Shaping a nanobody against an acyl carrier protein

The starting design is a 116-residue nanobody that rests its three CDR loops on a largely helical face of its target, an acyl carrier protein from Parasutterella excrementihominis. All structures and outcomes here come from prediction, and none from experiment.

Target sequence: MKQYTREEIYNEVVGIMNKLFEIPTDEITSESKLMDDLDLDSIDAVEMIVQLQKMTGKRIQPEQFQSVRTVNDVVDVLEKLLNENNQKN

Starting nanobody: EVKLVESGGGLVQPGGSLRLSCAASGSTFRLWVMGWYRQTPGKQRDLVADILGDSWANYGDSVKGRFTISRDNTKNTVYLQMNSLKPEDTAVYYCYGVGAGLDRYWGQGTQVTVSS

The two are predicted to dock like this:
């Protein structure tokens, strides 16, 4: 069974932001606001999500991103998606 | 298939207001981004406003403070409230959507005319 720690998920998200948007990893923290601090727009967010779906093999629904504002919020969504089967068996 | 249907365009005097609506058909599809572009003859299409989900709104500089985008995800409908309209707002306004696979959708356009 695949198991993802929050640290692993965070590193994947930061890596995607660096690869897609050329944001230096040093400038990204869990509290960074996607729009305000990292200058991502709505299309950038969709591109990031598509990449996250490819990496995880999970489909992300739009309502899961309704409250997302920070990098930590992205990690929260992914952690729930990737680890939800650990509890269900 | 996703189909975008615009409404609310028309003729208005300077300083007036209009509200545009765009409904996406296909209740099993949820567009990630919905929004509006506008185009005047001979010019490129410009972003007016878009929104990811119901909380990530972006506005073009020329409309910021005057236009408000909102969205009802339960109805797959996006709205653009246009206040303090100016003659330079005259354009064809296109509804725009992006799906989760980065598929892009455009409406047929609705004319907004602000009379001088």
């Amino acid at each position: 069974m695949k198991q993802y720690t929050r640290e692993e998920i965070y590193n994947e998200v930061v890596g995607i932001m660096n690869k897609l948007f050329e944001i230096p990893t040093d400038e990204i923290t869990s509290e960074s606001k996607l729009m305000d601090d990292l200058d991502l727009d709505s299309i950038d967010a969709v591109e990031m999500i598509v990449q996250l779906q490819k990496m995880t093999g999970k489909r992300i629904q739009p309502e899961q991103f309704q409250s997302v504002r920070t990098v930590n919020d992205v990690v929260d969504v992914l952690e729930k998606l990737l680890n939800e089967n650990n509890q269900k068996n | 298939e996703v189909k975008l249907v615009e409404s609310g365009g028309g003729l208005v005097q300077p300083g007036g207001s209009l509200r545009l609506s765009c409904a996406a058909s296909g209740s099993t599809f949820r567009l990630w981004v919905m929004g509006w572009y506008r185009q005047t003859p001979g010019k490129q299409r410009d972003l007016v406003a878009d929104i990811l989900g119901d909380s990530w709104a972006n506005y073009g500089d020329s409309v910021k403070g005057r236009f408000t985008i909102s969205r009802d995800n339960t109805k797959n409908t996006v709205y653009l409230q246009m206040n303090s309209l100016k003659p330079e707002d005259t354009a064809v306004y296109y509804c725009y959507g992006v799906g989760a696979g980065l598929d892009r959708y455009w409406g047929q356009g609705t004319q907004v005319t602000v009379s001088s």

Residues are numbered sequentially along each chain, not by an antibody scheme. In CDR1, R30 forms a salt bridge with target E63, W32 lies against target I49 and I60 to P62, and V33 meets target S42 and I43. In CDR2, D50 and N58 hydrogen-bond to target S42, S55 bonds to the backbone of target Q66, and W56 covers target L34, M35 and A45. CDR3 sets V98 and L102 along the target helix from I43 to V50. Every substitution is made in the nanobody, on the current lead.

What does W32F/L52F/W56Y do, given those two tryptophan contacts and an L52 that only grazes target S42, A45 and V46? It ranks higher and becomes the current lead. F32 keeps the tryptophan's partners, F52 reaches target M35, S42, A45, I49 and F65, and Y56 hydrogen-bonds to the backbones of target L34 and R69. The R30 salt bridge is lost. Filling the hydrophobic space at 52 plausibly helps, though the substitutions cannot be credited separately.

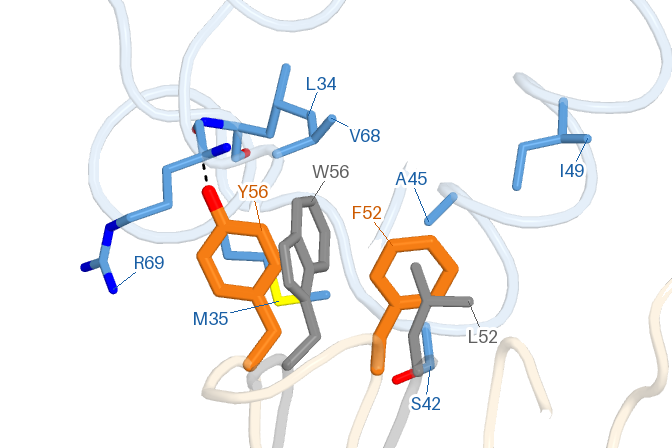
W56Y and L52F near target L34, M35, I49 and R69, with old side chains gray, new ones orange and target residues blue. Throughout, dashed lines are the polar contacts of just the one model drawn; a bond that most other predictions lack is treated as absent in the text.

How does G53I/D54G/Y56L/N58R compare? G53 skims target Q66, D54 bonds to target Q66 and S67, Y56 holds its new backbone bonds, and N58 now hardly reaches target D41. This step ranks far higher and is carried forward. I53 packs against target P62, F65 and Q66, the G54 backbone bonds to target R69, and L56 settles on target L40 and D41. R58 lies along target D41 and I43 and bonds to target S42, while framework N73 meets target Q66. Added nonpolar packing and a positive charge beside an aspartate may both contribute.

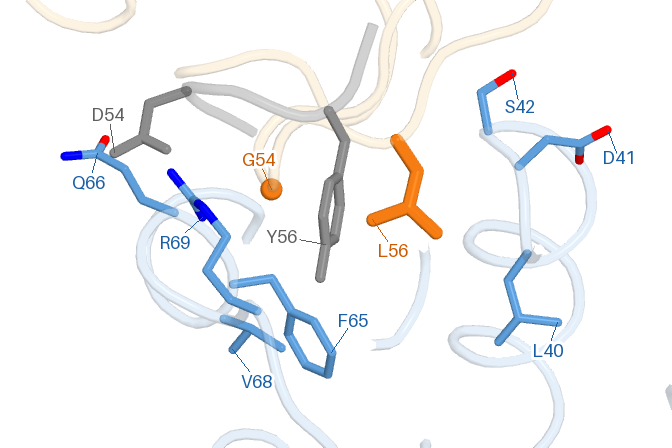
Y56L and D54G with target L40, D41, Q66 and R69.

What follows from R30F/S55Y/A100Q, when R30 leans on target E63, S55 bonds to target R69 and A100 touches target P62? The variant ranks far lower. F30 moves to target P62 and Y55 bonds to the backbone of target V68, but Q100 makes only glancing contact. The G54 bond and the L56 contact with target L40 disappear, suggesting that the larger side chains unsettle CDR2.

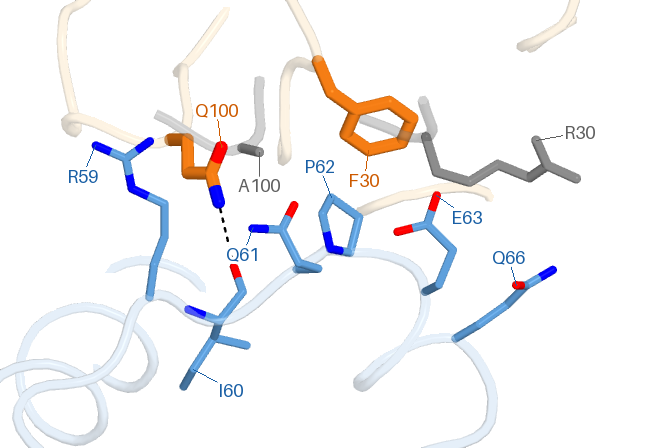
A100Q and R30F beside the target stretch from R59 to E63.

Take R30S/D50S/L102F: with R30 on target E63, D50 bonded to target S42 and L102 brushing target V46, V50 and Q53, what should we expect? The step is predicted to be neutral, and the current lead stays. S30 loosens its contact, S50 preserves the bond, and F102 packs on target V46, I49, V50 and Q53. R58 trades its hydrogen bond for a salt bridge with target D41. Gains and losses may cancel.

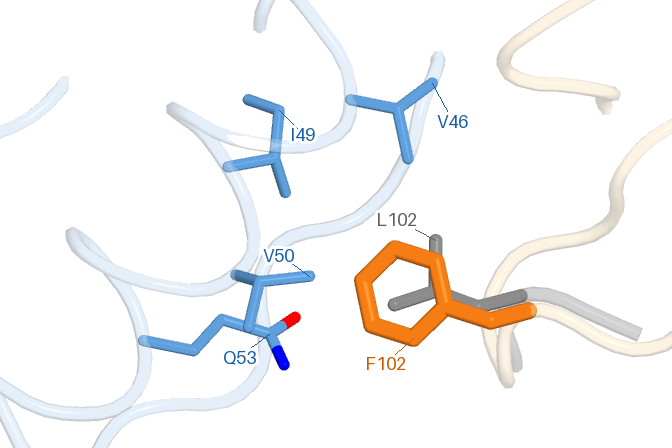
L102F with target V46, I49, V50 and Q53.

And R30S/F32I/S55G/A100V? Here R30 touches target E63, F32 spans target I49 and I60 to P62, S55 bonds to target R69, and A100 meets target P62. The combination is expected to reduce affinity greatly. S30 bonds to target E63 and V100 stays on target P62, but G55 has no lasting partner and I32 reaches only target V46 and P62. A short branched chain probably cannot cover what the ring does.

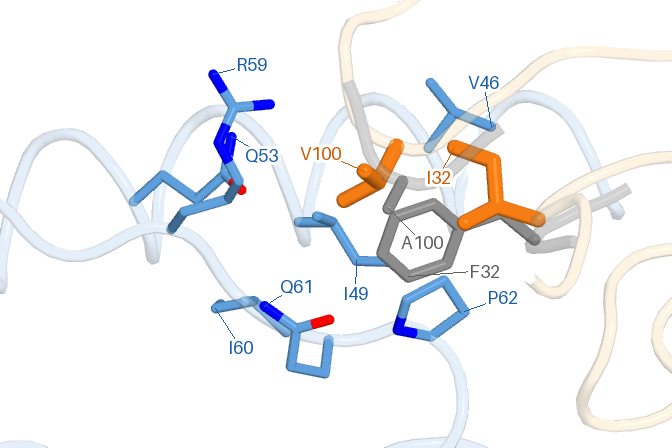
F32I and A100V near target V46, I49, I60 and P62.

What about F32Y/F52Y/L56V/L102Y? It adds hydroxyls to F32, by target I60, and F52, by target A45 and F65, shortens L56 on target L40 and D41, and enlarges L102, loosely near target V50. The prediction is strongly deleterious, with no reliable placement of the nanobody. Burying hydroxyls in nonpolar surroundings could be costly, but there are no dependable contacts to check.

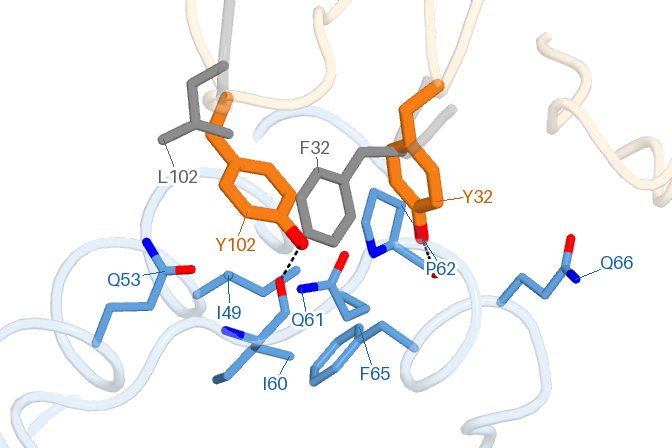
L102Y and F32Y with target I49, Q53, P62 and F65.

How does F29G/G54D/R58K fare, where F29 grazes target E63, G54 bonds to target R69, and R58 engages target D41, S42 and I43? It ranks lower. G29 remains marginal, and D54 gains a bond to target Q66 and a salt bridge with target R69. However, K58 retains only target D41, and N73 leaves target Q66. Lysine may keep arginine's charge without replacing its broad, hydrogen-bonding end.

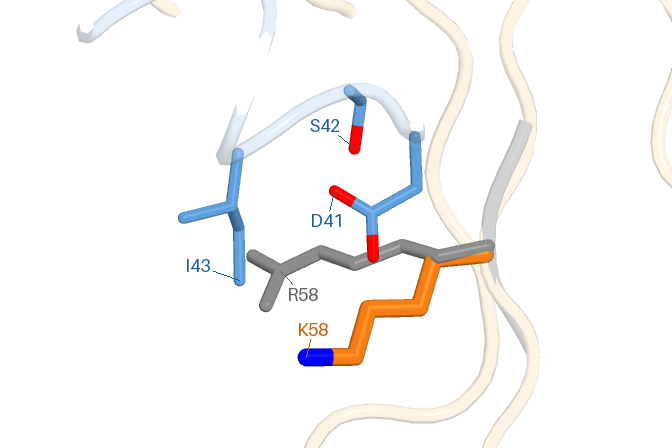
R58K with target D41, S42 and I43.

Where does F52M/L56A/R58L/A100E land? F52 sits on target S42, A45, I49 and F65, L56 and R58 flank target D41, and A100 touches target P62. It lands far below the current lead, and no trustworthy complex emerges. Losing packing and a positive charge while adding an acid near an already acidic face is a possible explanation.

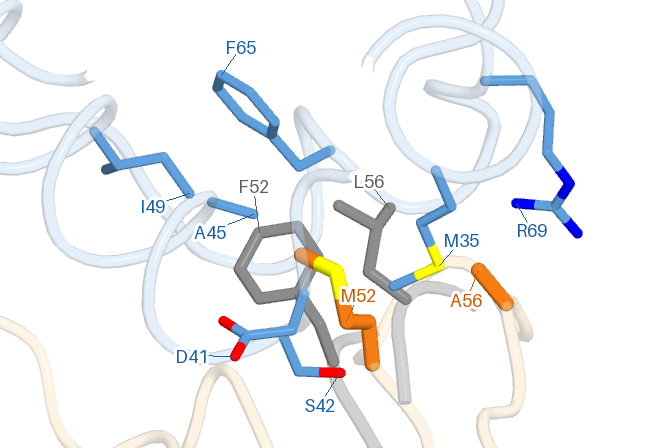
F52M and L56A with target M35, D41, A45, I49 and F65.

What happens with F32L/F52K/L56F/L102V, which replaces both rings on target I49, L56 on target L40, and L102 near target V46? It is predicted to be highly deleterious, and the binding geometry is uncertain. Lysine at 52 would bring a charge into a mostly hydrophobic site, although any of the substitutions could matter.

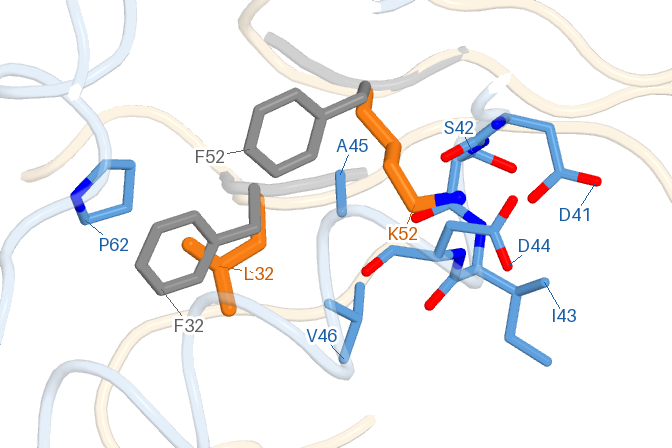
F52K and F32L near target S42, A45, V46 and P62, with the variant laid onto the earlier design's pose.

Consider D50E/L56T/A100W: what comes of altering D50 at target S42, L56 at target L40 and D41, and A100 at target P62? A large drop in affinity is expected, again without a dependable pose. Threonine offers less nonpolar surface and tryptophan needs much more room, but the cause is unresolved.

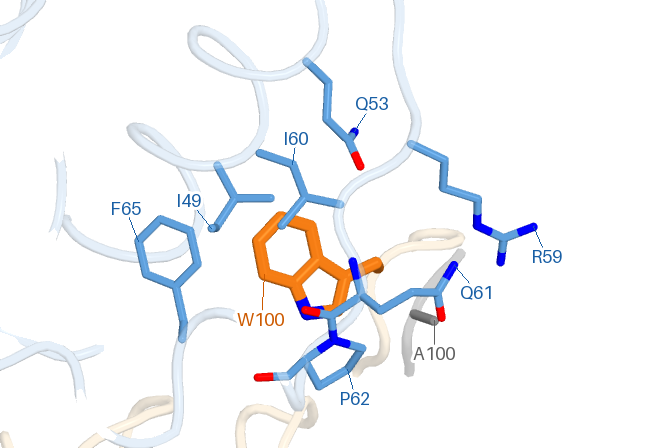
A100W near target R59 to P62, with the variant laid onto the earlier design's pose.

What of F32I/I51L/I53G/S55E? F32 and I53 both touch target P62, I51 skirts target S42, and S55 bonds to target R69. This variant ranks far lower and cannot be placed with confidence. Glutamate might pair with the target arginine, but shrinking both 32 and 53 likely strips away important packing.

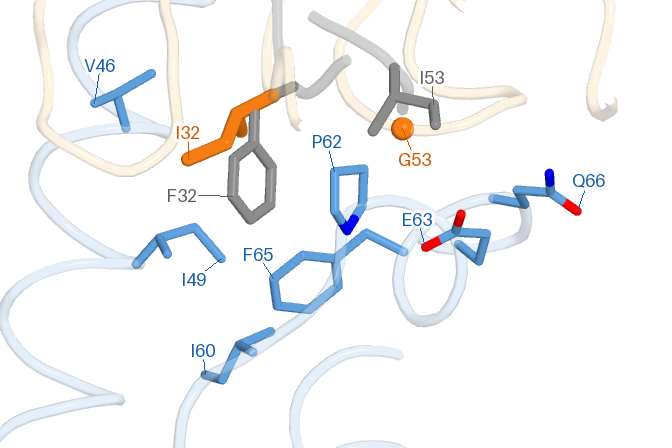
F32I and I53G with target I49, P62, F65 and Q66.

How does R30S/S55G/A57I rank, with R30 against target E63, S55 bonded to target R69, and A57 just within reach of target M35, D41 and S42? It ranks higher and takes over as the current lead. S30 packs on target E63 and makes a backbone hydrogen bond to it, while G55 and I57 scarcely touch the target. These contacts explain little, and loop shape may be involved. Since R30S and S55G also appear in R30S/F32I/S55G/A100V, suspicion for that earlier drop shifts toward F32I or A100V.

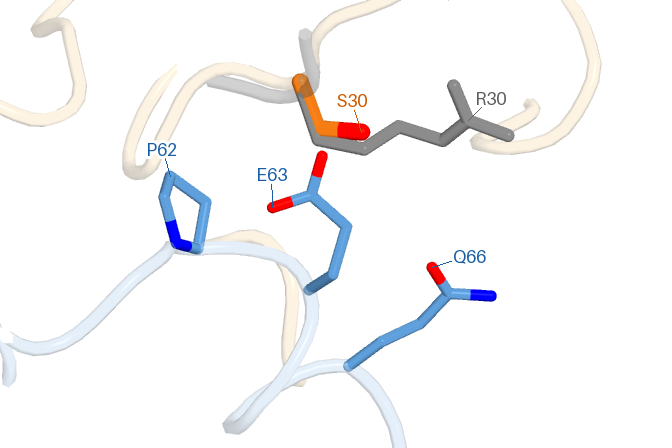
R30S with target P62, E63 and Q66.

What does I53F/G54Q/L56Y bring? I53 rests on target P62, F65 and Q66, G54 bonds to target R69, and L56 now touches target L34 as well as L40 and D41. The step is expected to reduce affinity sharply. F53 exchanges target F65 for E63, Q54 bonds to the backbone of target V68, and Y56 leaves target L40 while reaching M35 and A45. S30 and N73 lose their partners, so the extra bulk may shift the nanobody. Tyrosine at 56 belonged to an earlier improvement, a reminder that neighbors matter.

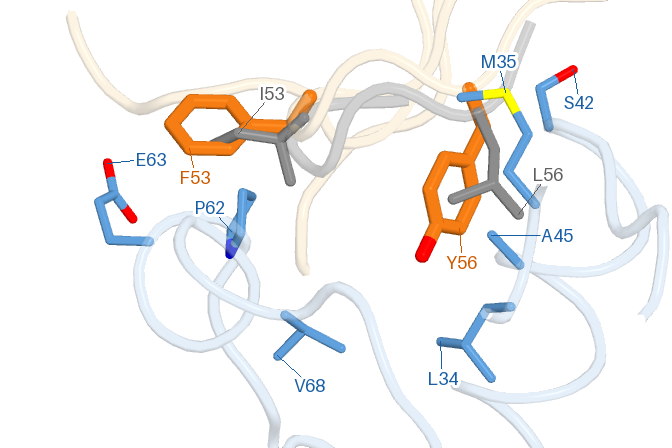
L56Y and I53F with target L34, M35, A45, P62 and E63.

Next, how does L31R/F52H/L56F turn out, given L31 at the edge of target P62, F52 on target A45, I49 and F65, and L56 on target L34, L40 and D41? It ranks far lower. R31 finds no stable partner, H52 only brushes the target, and F56 moves to target M35 and S42. I53 also loses target F65, and S30 loses target E63. The smaller, more polar histidine probably fills its site poorly.

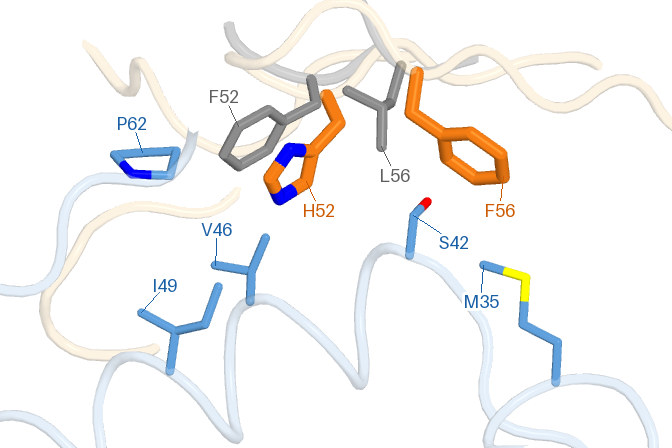
L56F and F52H with target M35, S42, V46 and I49, with the old binder laid onto the new pose.

What is the effect of F32L/L56P/G101P, where F32 spans target I49 and I60 to P62, L56 touches target L34, L40 and D41, and G101 grazes target R59? It is predicted to be strongly deleterious. L32 keeps only target P62, P56 keeps only target D41, and P101 stays peripheral. Two hydrophobic patches lose cover, and the prolines may also strain their loops.

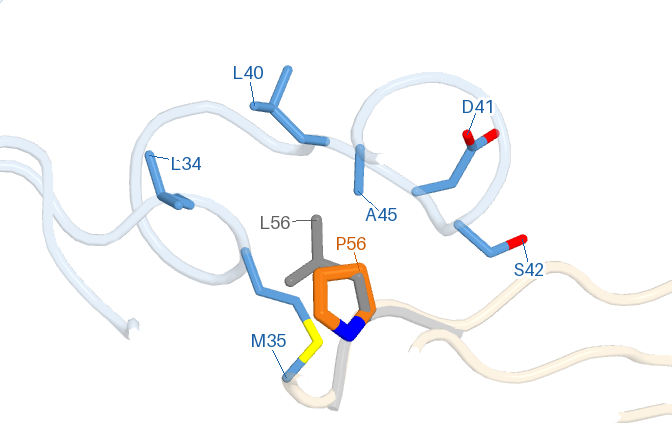
L56P with target L34, L40 and D41.

Now take L31I/F32Y/D50N/G54A: L31 skims target P62, F32 packs there, D50 bonds to target S42 and G54 to target R69, so what results? The variant falls far in rank, with no credible pose. Tyrosine at 32 again accompanies a large loss, though alanine might also disturb a turn that suits glycine.

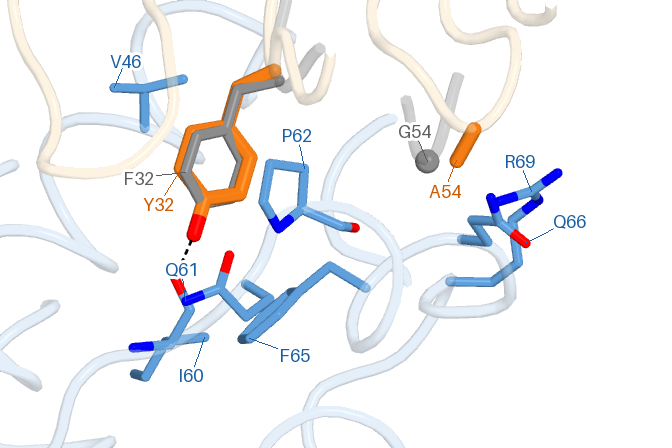
F32Y and G54A with target I60, P62, Q66 and R69.

What would L31F/F32M/L56I/A100R do? L31, F32 and A100 surround target P62, and L56 lies on target L34, L40 and D41. Affinity is expected to drop steeply, and the nanobody's position is uncertain. Methionine and isoleucine remain hydrophobic, so shape may matter here, as may crowding from the two larger residues.

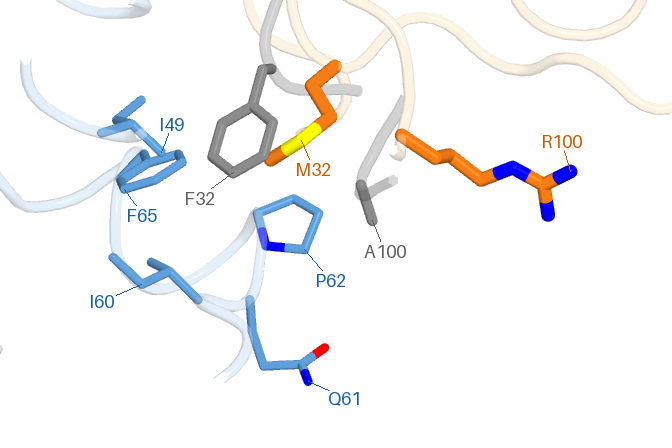
F32M and A100R with target I49, I60, Q61 and P62.

And if I53G/G54D/R58N restores the starting residues in place of I53 on target F65, G54 at target R69, and R58 on target D41 and I43? It ranks far lower, with no reliable complex. This supports the joint value of the three replaced residues without singling one out.

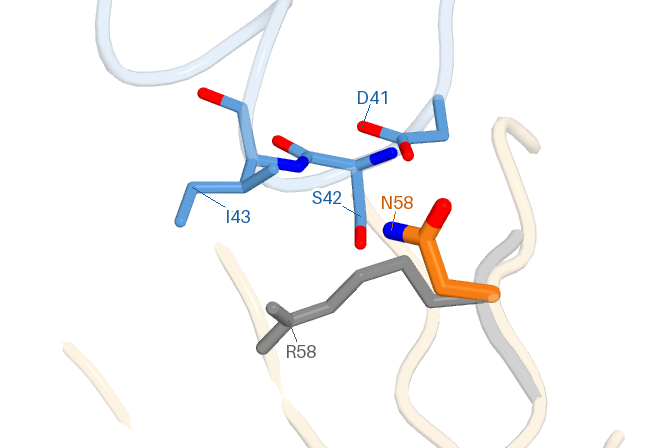
R58N beside target D41, S42 and I43, with the variant laid onto the earlier design's pose.

How about I51V/I53L/G54R/G101S, when I51 and G101 lightly touch target S42 and R59 respectively, I53 packs on target P62, F65 and Q66, and G54 bonds to target R69? The change is predicted to be very deleterious and yields no convincing pose. Arginine at 54 could repel target R69, though that remains conjecture.

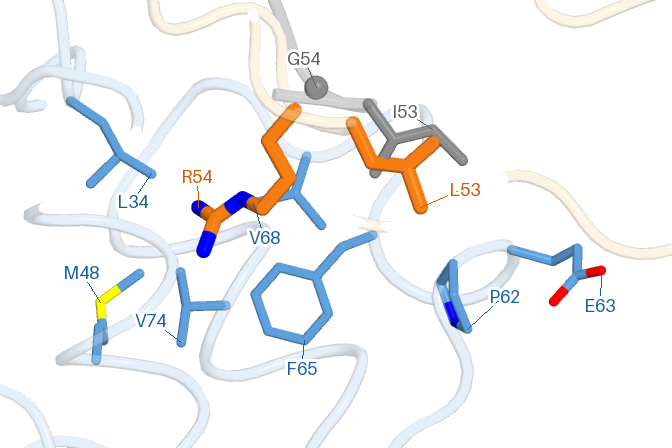
G54R and I53L near target P62, F65 and V68, with the variant laid onto the earlier design's pose.

The best design is therefore the one reached with R30S/S55G/A57I. It ranks far higher than the start, has a confidently predicted interface, and carries R30S/W32F/L52F/G53I/D54G/S55G/W56L/A57I/N58R.

Final nanobody: EVKLVESGGGLVQPGGSLRLSCAASGSTFSLFVMGWYRQTPGKQRDLVADIFIGGLIRYGDSVKGRFTISRDNTKNTVYLQMNSLKPEDTAVYYCYGVGAGLDRYWGQGTQVTVSS

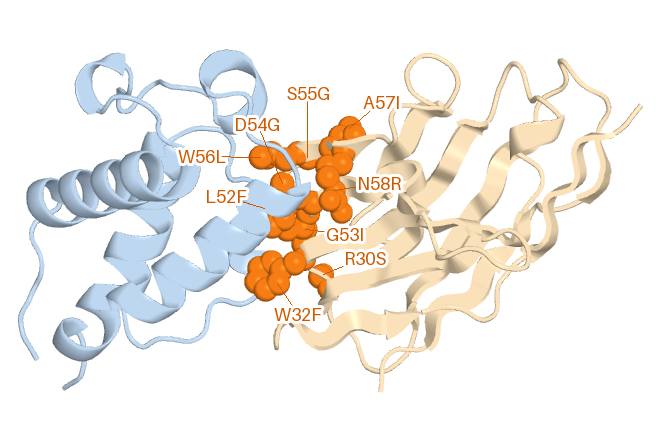
The whole final complex, with the target pale blue, the nanobody pale orange and side chains that differ from the start as orange spheres.

What, then, does this target want? The predictions favor a closely fitted hydrophobic center: phenylalanine at nanobody position 32 against target I49 and I60 to P62, phenylalanine at 52 against target A45, I49 and F65, isoleucine at 53 on target P62, F65 and Q66, and leucine at 56 on target L34, L40 and D41. Around it they favor arginine at 58 beside target D41 and I43, a short hydrogen-bonding residue at 50 for target S42, glycine at 54 bonding to target R69, and alanine at 100 by target P62. Serine suits position 30 next to target E63, and framework N73 rests on target Q66.

The predictions disfavor aliphatic or hydroxyl-bearing replacements at 32, polar or charged residues at 52, losing the side chain at 53, and larger residues at 54 or 100. They also discourage replacing L56 or R58 once CDR2 has this arrangement. Because substitutions always come in groups here, these preferences are inferred from recurring patterns, and no single residue's contribution is isolated.